# A minibinder against serine acetyltransferase

The target was serine acetyltransferase from Alphaproteobacteria.

Target sequence: MSAARAMEGAGLVSLWQRMCRLHRRGGASRALANVIRRYIHWRYACHISPLSRPAGWINLPHPVGIVIGHNVEIGENATIYQNVTLGQSGREEGYPVIGADAVIYAGAVVVGPLRIGRASRIGANSVVLSDVPEGATSVGAPARIVTPRRKDRLAG

Starting binder sequence: SEEEEAEDQELVRQVLKVLEEKFGIKFDPGMTDAEKIAMQYKKLNDEDWEELFHILEEQLEELDAQQ

Structure prediction before any mutation:
């Protein structure tokens, strides 16, 4: 995808961070955060909670259809593709914690008090129901861990 | 940061200005800025919200261009 699409994602991430900051300040700033939340939905078709916790910059290659619930933690430099859902389950207290450098491919669903490890990968349209170790790949609905082969498999 | 806080307060001021000047919303004496902004959920229809979003978008673009 072109630099123009990456720039569009940068705009959403900037607004997301501003929204969360405004919410934490309370008062009129929190009220403004709710205006921004509605704007994000109107402009990007994304539903992002002001209570979400992006730790730093997030990569959004296609900033559309993303749902991020309350208190979801997202590590620095994680990549989140379109139509990804990160949120609490209706059955359990707690929220996903997404590790730094993780890549969550389009349409994946990560719900509940799960730990998604640093630099792990979640395959497209996967439904993740358990923790994913650092560096591991999880795919499927329900998702299963795919043990990486030896380090030279990506070269071959 | 102090710069981010100043930008955020400018955005608050712009939203309040739009509510009063463009949408004719009158605020009671003594209302806090938070209360004033919250009134928009009771006063604005969908078309008003879209107009507010376009104005907000322009303000956000101006802030980004100044960096």
């Amino acid at each position: 995808m072109s630099a123009a699409r990456a720039m569009e994602g940068a705009g959403l991430v900037s607004l997301w961070q501003r929204m969360c900051r405004l919410h934490r300040r309370g008062g009129a700033s929190r009220a403004l955060a709710n205006v921004i939340r509605r704007y994000i939905h109107w402009r990007y078709a994304c539903h992002i909670s002001p209570l979400s916790r992006p730790a730093g910059w997030i990569n959004l290659p296609h900033p559309v259809g993303i749902v991020i619930g309350h208190n979801v933690e997202i590590g620095e430099n994680a990549t989140i593709y379109q139509n990804v859902t990160l949120g609490q389950s209706g059955r359990e207290e707690g929220y996903p914690v997404i590790g730094a450098d993780a890549v969550i491919y389009a349409g994946a669903v990560v719900v509940g008090p799960l730990r998604i490890g640093r630099a792990s990968r979640i395959g497209a349209n996967s439904v993740v129901l358990s923790d994913v170790p650092e560096g591991a790949t999880s795919v499927g609905a329900p998702a299963r861990i795919v043990t990486p082969r030896r380090k030279d498999r990506l070269a071959g | 940061s102090e710069e981010e806080e100043a930008e955020d307060q400018e955005l608050v001021r712009q939203v309040l200005k739009v509510l009063e000047e463009k949408f004719g919303i009158k605020f009671d004496p003594g209302m806090t800025d938070a209360e004033k902004i919250a009134m928009q959920y009771k006063k604005l229809n969908d078309e008003d919200w879209e107009e507010l979003f376009h104005i907000l978008e322009e303000q956000l673009e101006e802030l980004d261009a100044q960096q």

Every structure and every change in binding described here was a computational prediction, and none was confirmed by measurement.

## Binder helices 1 and 3

In trial 1, E4I/F53L was predicted to reduce affinity sharply relative to the starting design, the first incumbent. Binder E4, in helix 1, had formed a salt bridge with target R21, while F53, in helix 3, had rested against target R38, Y39 and W42. Isoleucine carries no charge, and leucine offers less surface than a phenyl ring. The variant could not be placed reliably on the target, so there were no new contacts to inspect, and neither substitution could be singled out.

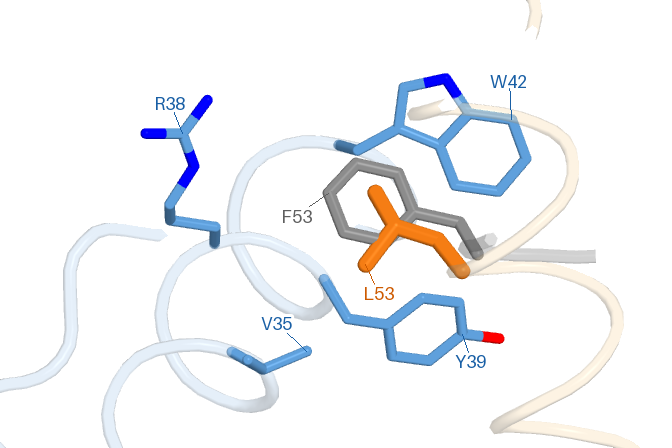
The F53L substitution beside target V35, R38, Y39 and W42, with the old side chain in gray, the new one in orange and target residues in blue. These views use one predicted model apiece and draw its polar contacts as dashes; the text goes by what most predictions agree on, which may be fewer bonds.

Trial 2 made L56V, and the predicted binding outlook was negative. Binder L56, in helix 3, had leaned against target Y39, whereas valine kept no consistent contact with the target. Both are hydrophobic, so the likely problem was reach, valine being a carbon shorter. The starting design remained the incumbent.

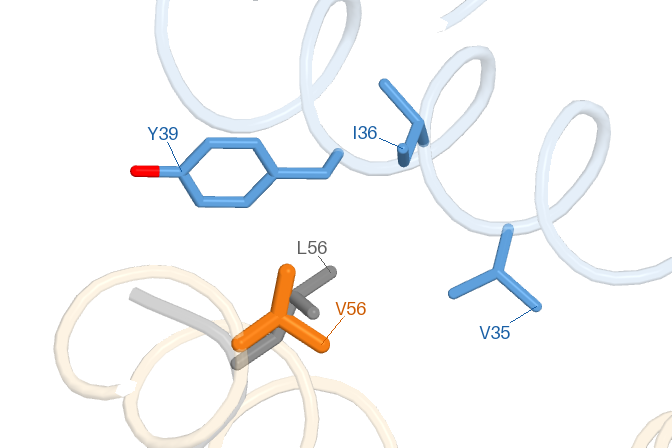
L56V with target V35, I36 and Y39.

Trial 3, E4M/E57D, came out as a likely looser binder than the incumbent and was dropped. Binder M4 still lay against target R21 but could not form the salt bridge. In helix 3, D57 kept both the hydrogen bond and the close contact that E57 had made with target Y39. The lost charge pair was the visible difference, although the shorter acid at 57 may also have carried a cost.

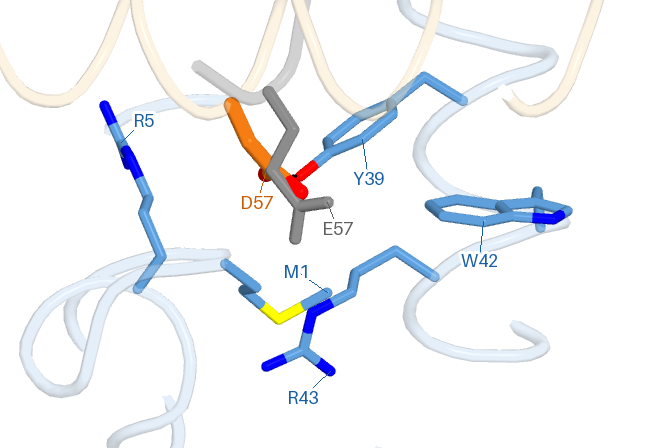
E57D with target M1, R5, Y39, W42 and R43.

Carrying D33E/F53I, the binder in trial 4 was expected to attach far less firmly, and the modelling gave no trustworthy arrangement of the complex. Binder D33, in a loop, had only grazed target A28, and glutamate preserved its charge. The more suspect change was F53I, which put a short, branched side chain where a ring had spanned target R38, Y39 and W42. It was not tested alone, so this remained an inference.

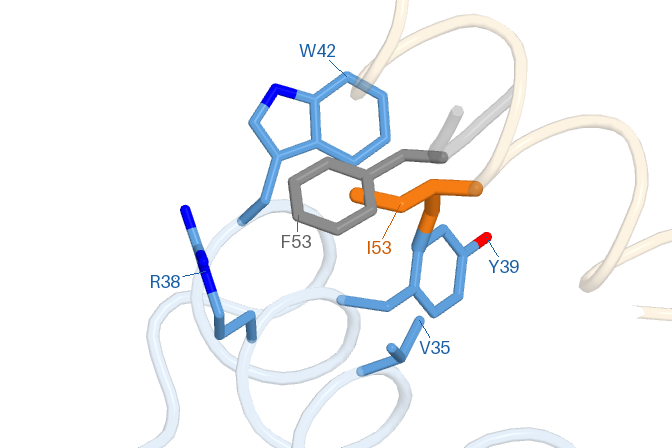
F53I with target V35, R38, Y39 and W42.

## The target's arginines and the Y39 and W42 edge

In trial 5, the computed affinity of the E4D variant was on par with the incumbent's. Binder D4 lay against target R21 and formed a salt bridge with it, just as glutamate had. The flexible arginine could apparently meet an acid of either length. With nothing gained, E4 stayed.

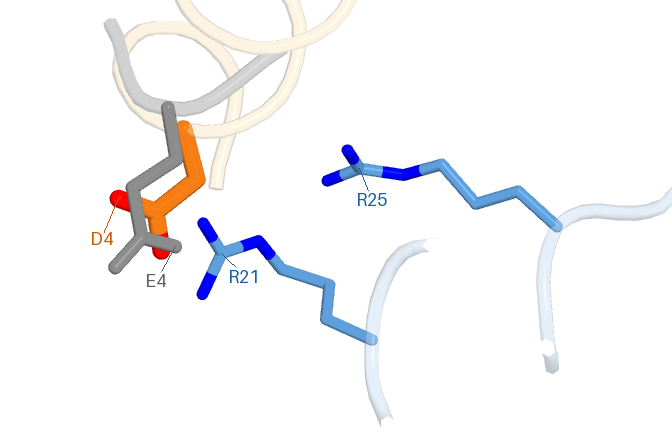
E4D with target R21 and R25.

For the E5Q/L56P variant of trial 6, predicted affinity fell steeply, and no dependable binding mode emerged. Binder E5 had rested against target R25, and L56 against target Y39. Glutamine kept the size of glutamate while removing its charge. Proline lacks leucine's reach and cannot donate a backbone hydrogen bond, so a distorted helix 3 was a plausible explanation, though the pairing left it unproven.

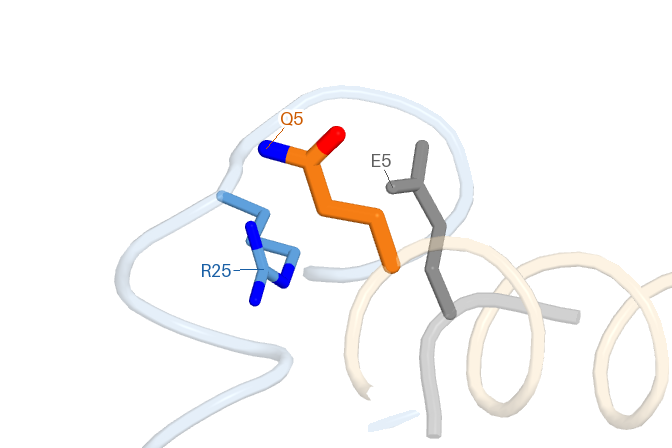
E5Q with target R25.

In trial 7, H54R was predicted to preserve affinity and was not adopted. Binder H54, in helix 3, had sat against target W42, and arginine only brushed that ring. Since loosening the contact made little difference, position 54 appeared to contribute little to the interface.

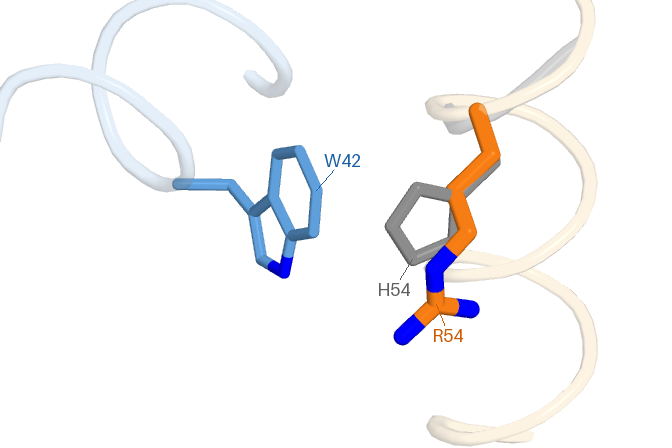
H54R with target W42.

Trial 8 made E4Q/D8E, with a neutral predicted outlook for binding, and the incumbent stood. Binder Q4 stayed against target R21 without the salt bridge. E8, in helix 1, retained the salt bridges of D8 to target R18, R21 and R25 and its contact with L22, while its longer side chain lay against R18 in place of R25. Either acid seemed able to serve this basic cluster. The charge at position 4 looked dispensable here, unless D8E had offset its loss, which cautioned against blaming trial 3 on that salt bridge alone.

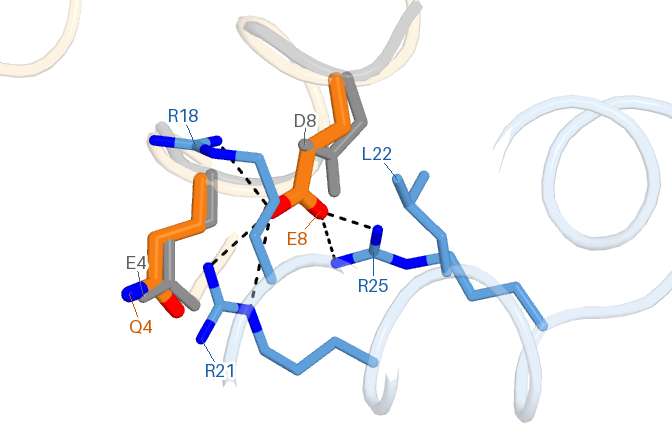
D8E and E4Q with target R18, R21, L22 and R25.

## Around target A28, A31 and L32

Trial 9, V15S, came out as a likely much tighter binder and became the incumbent. Binder position 15, in helix 1, made only glancing contact with target L32, whether it held valine or serine. The contacts therefore did not explain the gain. A smaller, unbranched residue may have let the binder's helices settle differently, but that was conjecture.

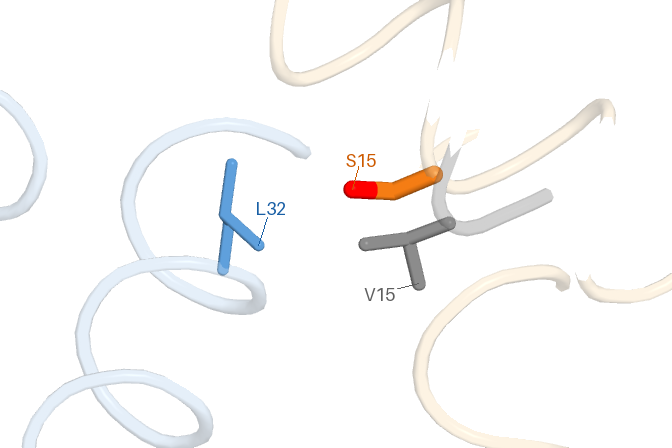
V15S with target L32.

Carrying I25L/Y41F on top of S15, the binder in trial 10 was expected to attach more firmly, and both substitutions were carried forward. Binder loop position 25 had no persistent target contact before or after. In helix 2, Y41 had been only lightly in touch with target N34, V35 and R38, whereas F41 settled against A31, N34 and V35. Removing the hydroxyl plausibly suited this largely nonpolar surface, although an indirect effect of I25L could not be excluded.

The surrounding contacts shifted too. Binder V12 moved from target A28 to S29, binder L16 reached A28, and binder F27 reached A31. Binder E5 and D8 no longer lay against target R25.

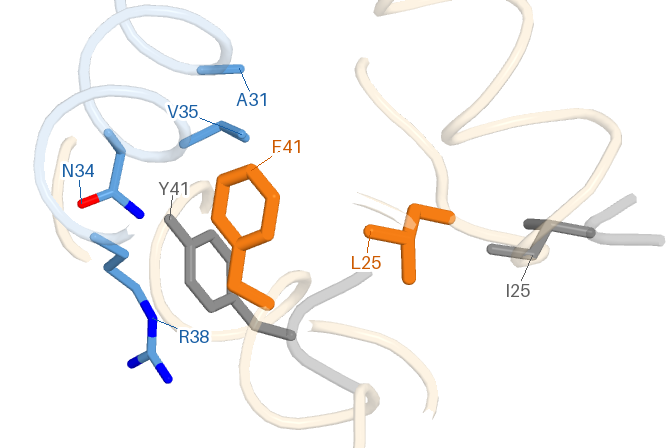
Y41F and I25L with target A31, N34, V35 and R38.

In trial 11, the computed affinity of the D8L/W49D variant dropped far below the incumbent's, and its position on the target was left unresolved. Binder D8 had formed salt bridges with target R18 and R21 and touched L22. Binder W49, in helix 3, had covered target V35 and R38. The pair put a hydrocarbon among arginines and a small acid against a valine, and either mismatch might have been enough.

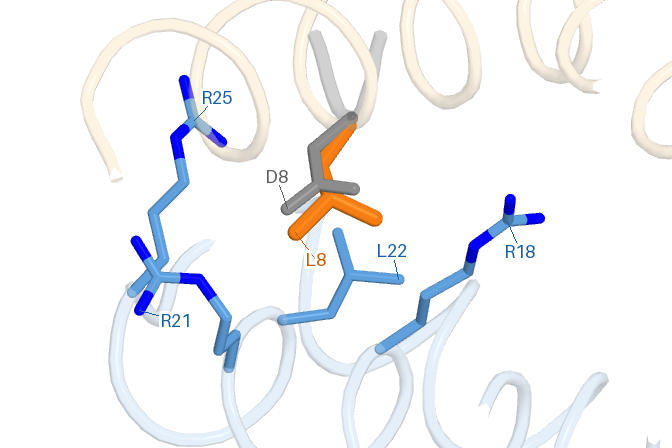
D8L with target R18, R21, L22 and R25.

For the M31F/E61K variant of trial 12, predicted affinity rose, making it the new incumbent. Binder M31, in a loop, had merely skimmed target G27 and A28, while F31 lay against G27, A28 and A31. Glycine and alanine leave a shallow surface that a flat ring can approach closely, which may have accounted for the gain. Position 61, in helix 3, made no lasting target contact as either residue, but the charge reversal could still have contributed.

Nearby, binder V12 regained target A28. Binder F27 and I37 lost their contacts with target A31, and F41 lost N34.

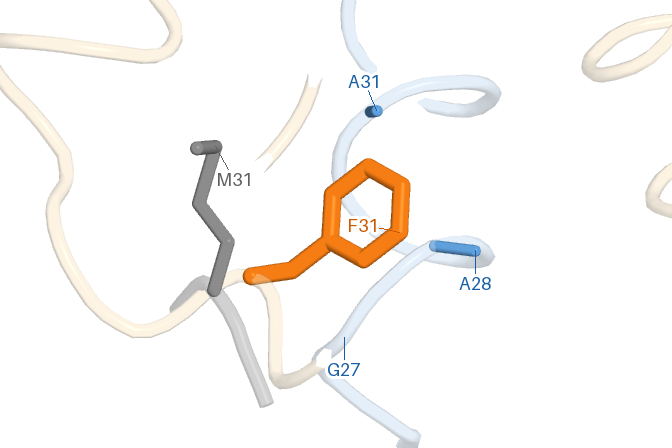
M31F with target G27, A28 and A31.

## The target helix from V35 to R43 and its flanks

In trial 13, F53E/E57D was predicted to reduce affinity greatly, and no credible complex was obtained. Binder F53 had spanned target R38, Y39 and W42, and E57 had hydrogen-bonded to Y39. Aspartate at 57 had kept that bond in trial 3, where the predicted loss was milder, so suspicion fell mainly on F53E. Even with R38 close by, a carboxylate was probably a poor substitute for nonpolar surface against the aromatic rings.

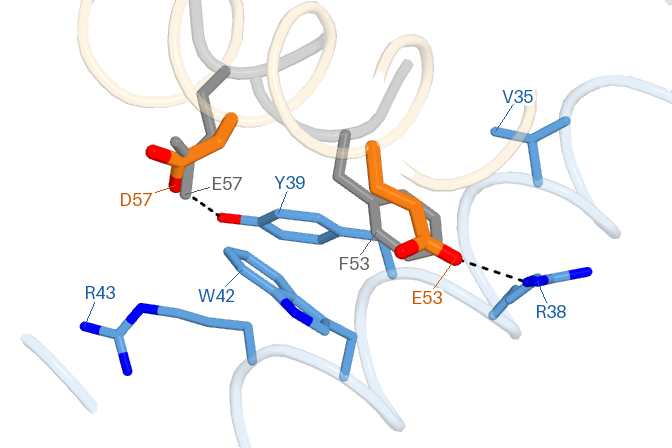
F53E and E57D with target V35, R38, Y39, W42 and R43.

Trial 14 made E4A/L52A, and the predicted binding outlook was strongly negative. Binder E4, which in this incumbent lay against target R21 without a salt bridge, gave way to an alanine that hardly reached it. Binder L52, in helix 3, had contacted target V35, and A52 no longer did so consistently.

Binder F31 also lost its hold on target G27, A28 and A31. New contacts, from binder E5 (a salt bridge) and Q9 to target R25 and from binder A34 to G27, evidently did not compensate. Trimming L52 may have disturbed how the binder sat on the nonpolar patch, but its effect was not separated from that of E4A.

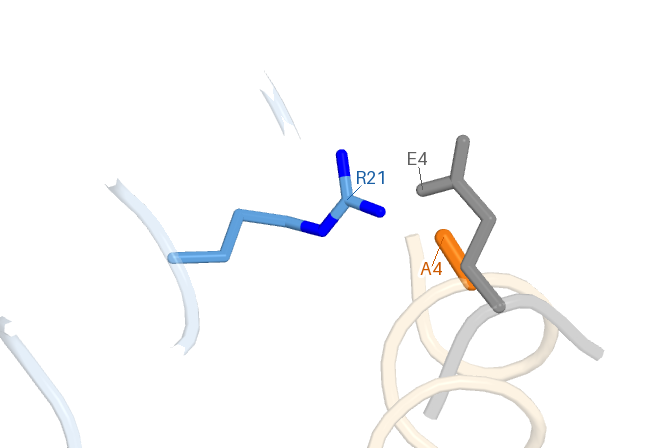
E4A with target R21.

Trial 15, F53M, came out as likely on par with the incumbent, so F53 was retained. Binder M53 reached the same target residues, R38, Y39 and W42. Binder E50 gained a hydrogen bond to target W42, L56 a contact with I36 and E57 a salt bridge with R43, while W49 lost V35. An aromatic ring was thus not required at 53. Long, flexible methionine may have filled the site in a way that branched leucine and isoleucine could not, though those had been tried only with other substitutions and in the starting design.

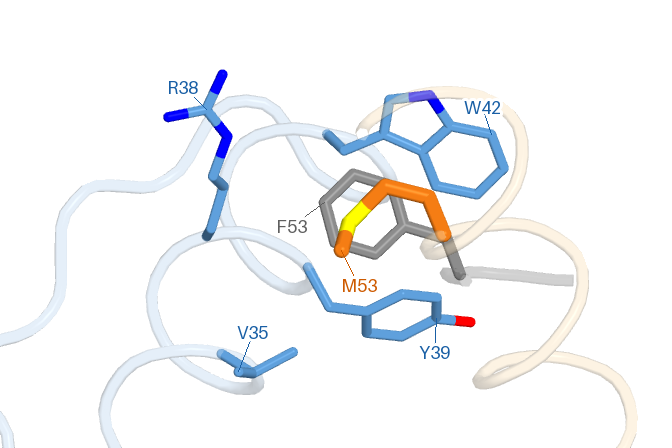
F53M with target V35, R38, Y39 and W42.

Carrying S15K/F41P, the binder in trial 16 was expected to attach far less firmly, and it was modelled in a different orientation. Binder K15 lost the faint contact that serine had made with target L32. F41 had covered target A31 and V35, whereas P41 met R38. Proline removed the ring and probably strained helix 2, while lysine put a long, charged side chain where a small one had been favored. Either could have displaced the binder.

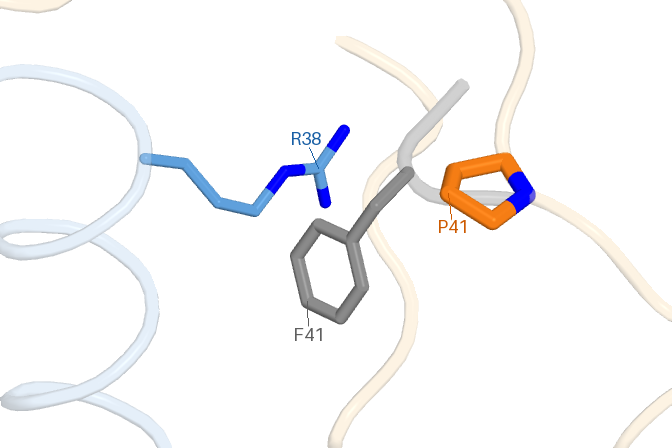
F41P with target R38, showing the old binder laid onto the new pose.

## The resulting design

The best design was the incumbent from trial 12, V15S/I25L/M31F/Y41F/E61K. It was predicted to bind far more tightly than the starting design, with a confidently modelled interface.

Final binder sequence: SEEEEAEDQELVRQSLKVLEEKFGLKFDPGFTDAEKIAMQFKKLNDEDWEELFHILEEQLKELDAQQ

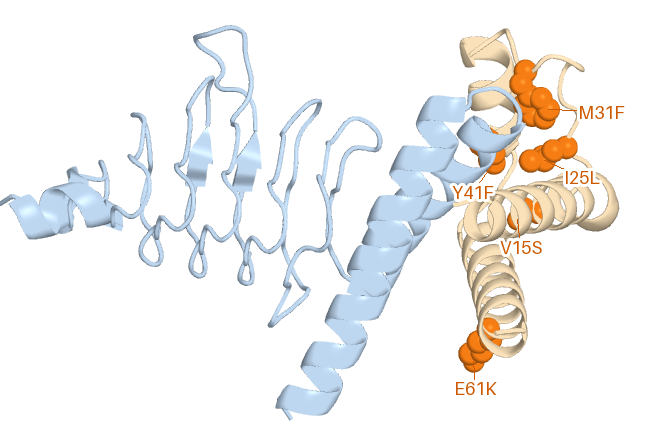
The whole final complex, with the target in pale blue, the binder in pale orange and the side chains that differ from the start as orange spheres.

## What the target wants from a binder

The predictions favored acidic side chains facing target R18, R21 and R25. Binder position 8 was central, forming salt bridges as aspartate or glutamate, and E7 added a bridge to R18. Position 4 accepted aspartate, and glutamine alongside D8E, but every variant with a nonpolar residue there fared worse, always with a second substitution present.

Across target G27 to V35, the predictions favored hydrophobic cover from binder L11, V12, F31, F41, W49 and L52. Each of the two phenylalanines arrived in an improving pair of substitutions. Serine at binder position 15 gave the only large gain traceable to a single substitution, for reasons the contacts did not reveal.

Against target R38, Y39 and W42, the favored arrangement was phenylalanine or methionine at binder position 53, the reach of leucine at 56, and glutamate at 57 hydrogen-bonding to Y39. Position 54 tolerated arginine.

The clearest thing to avoid was shortening L56 to valine. On the weaker evidence of paired substitutions, the predictions also disfavored proline within the helices, branched or acidic residues at 53, leucine at 8, aspartate at 49, alanine at 52 and lysine at 15.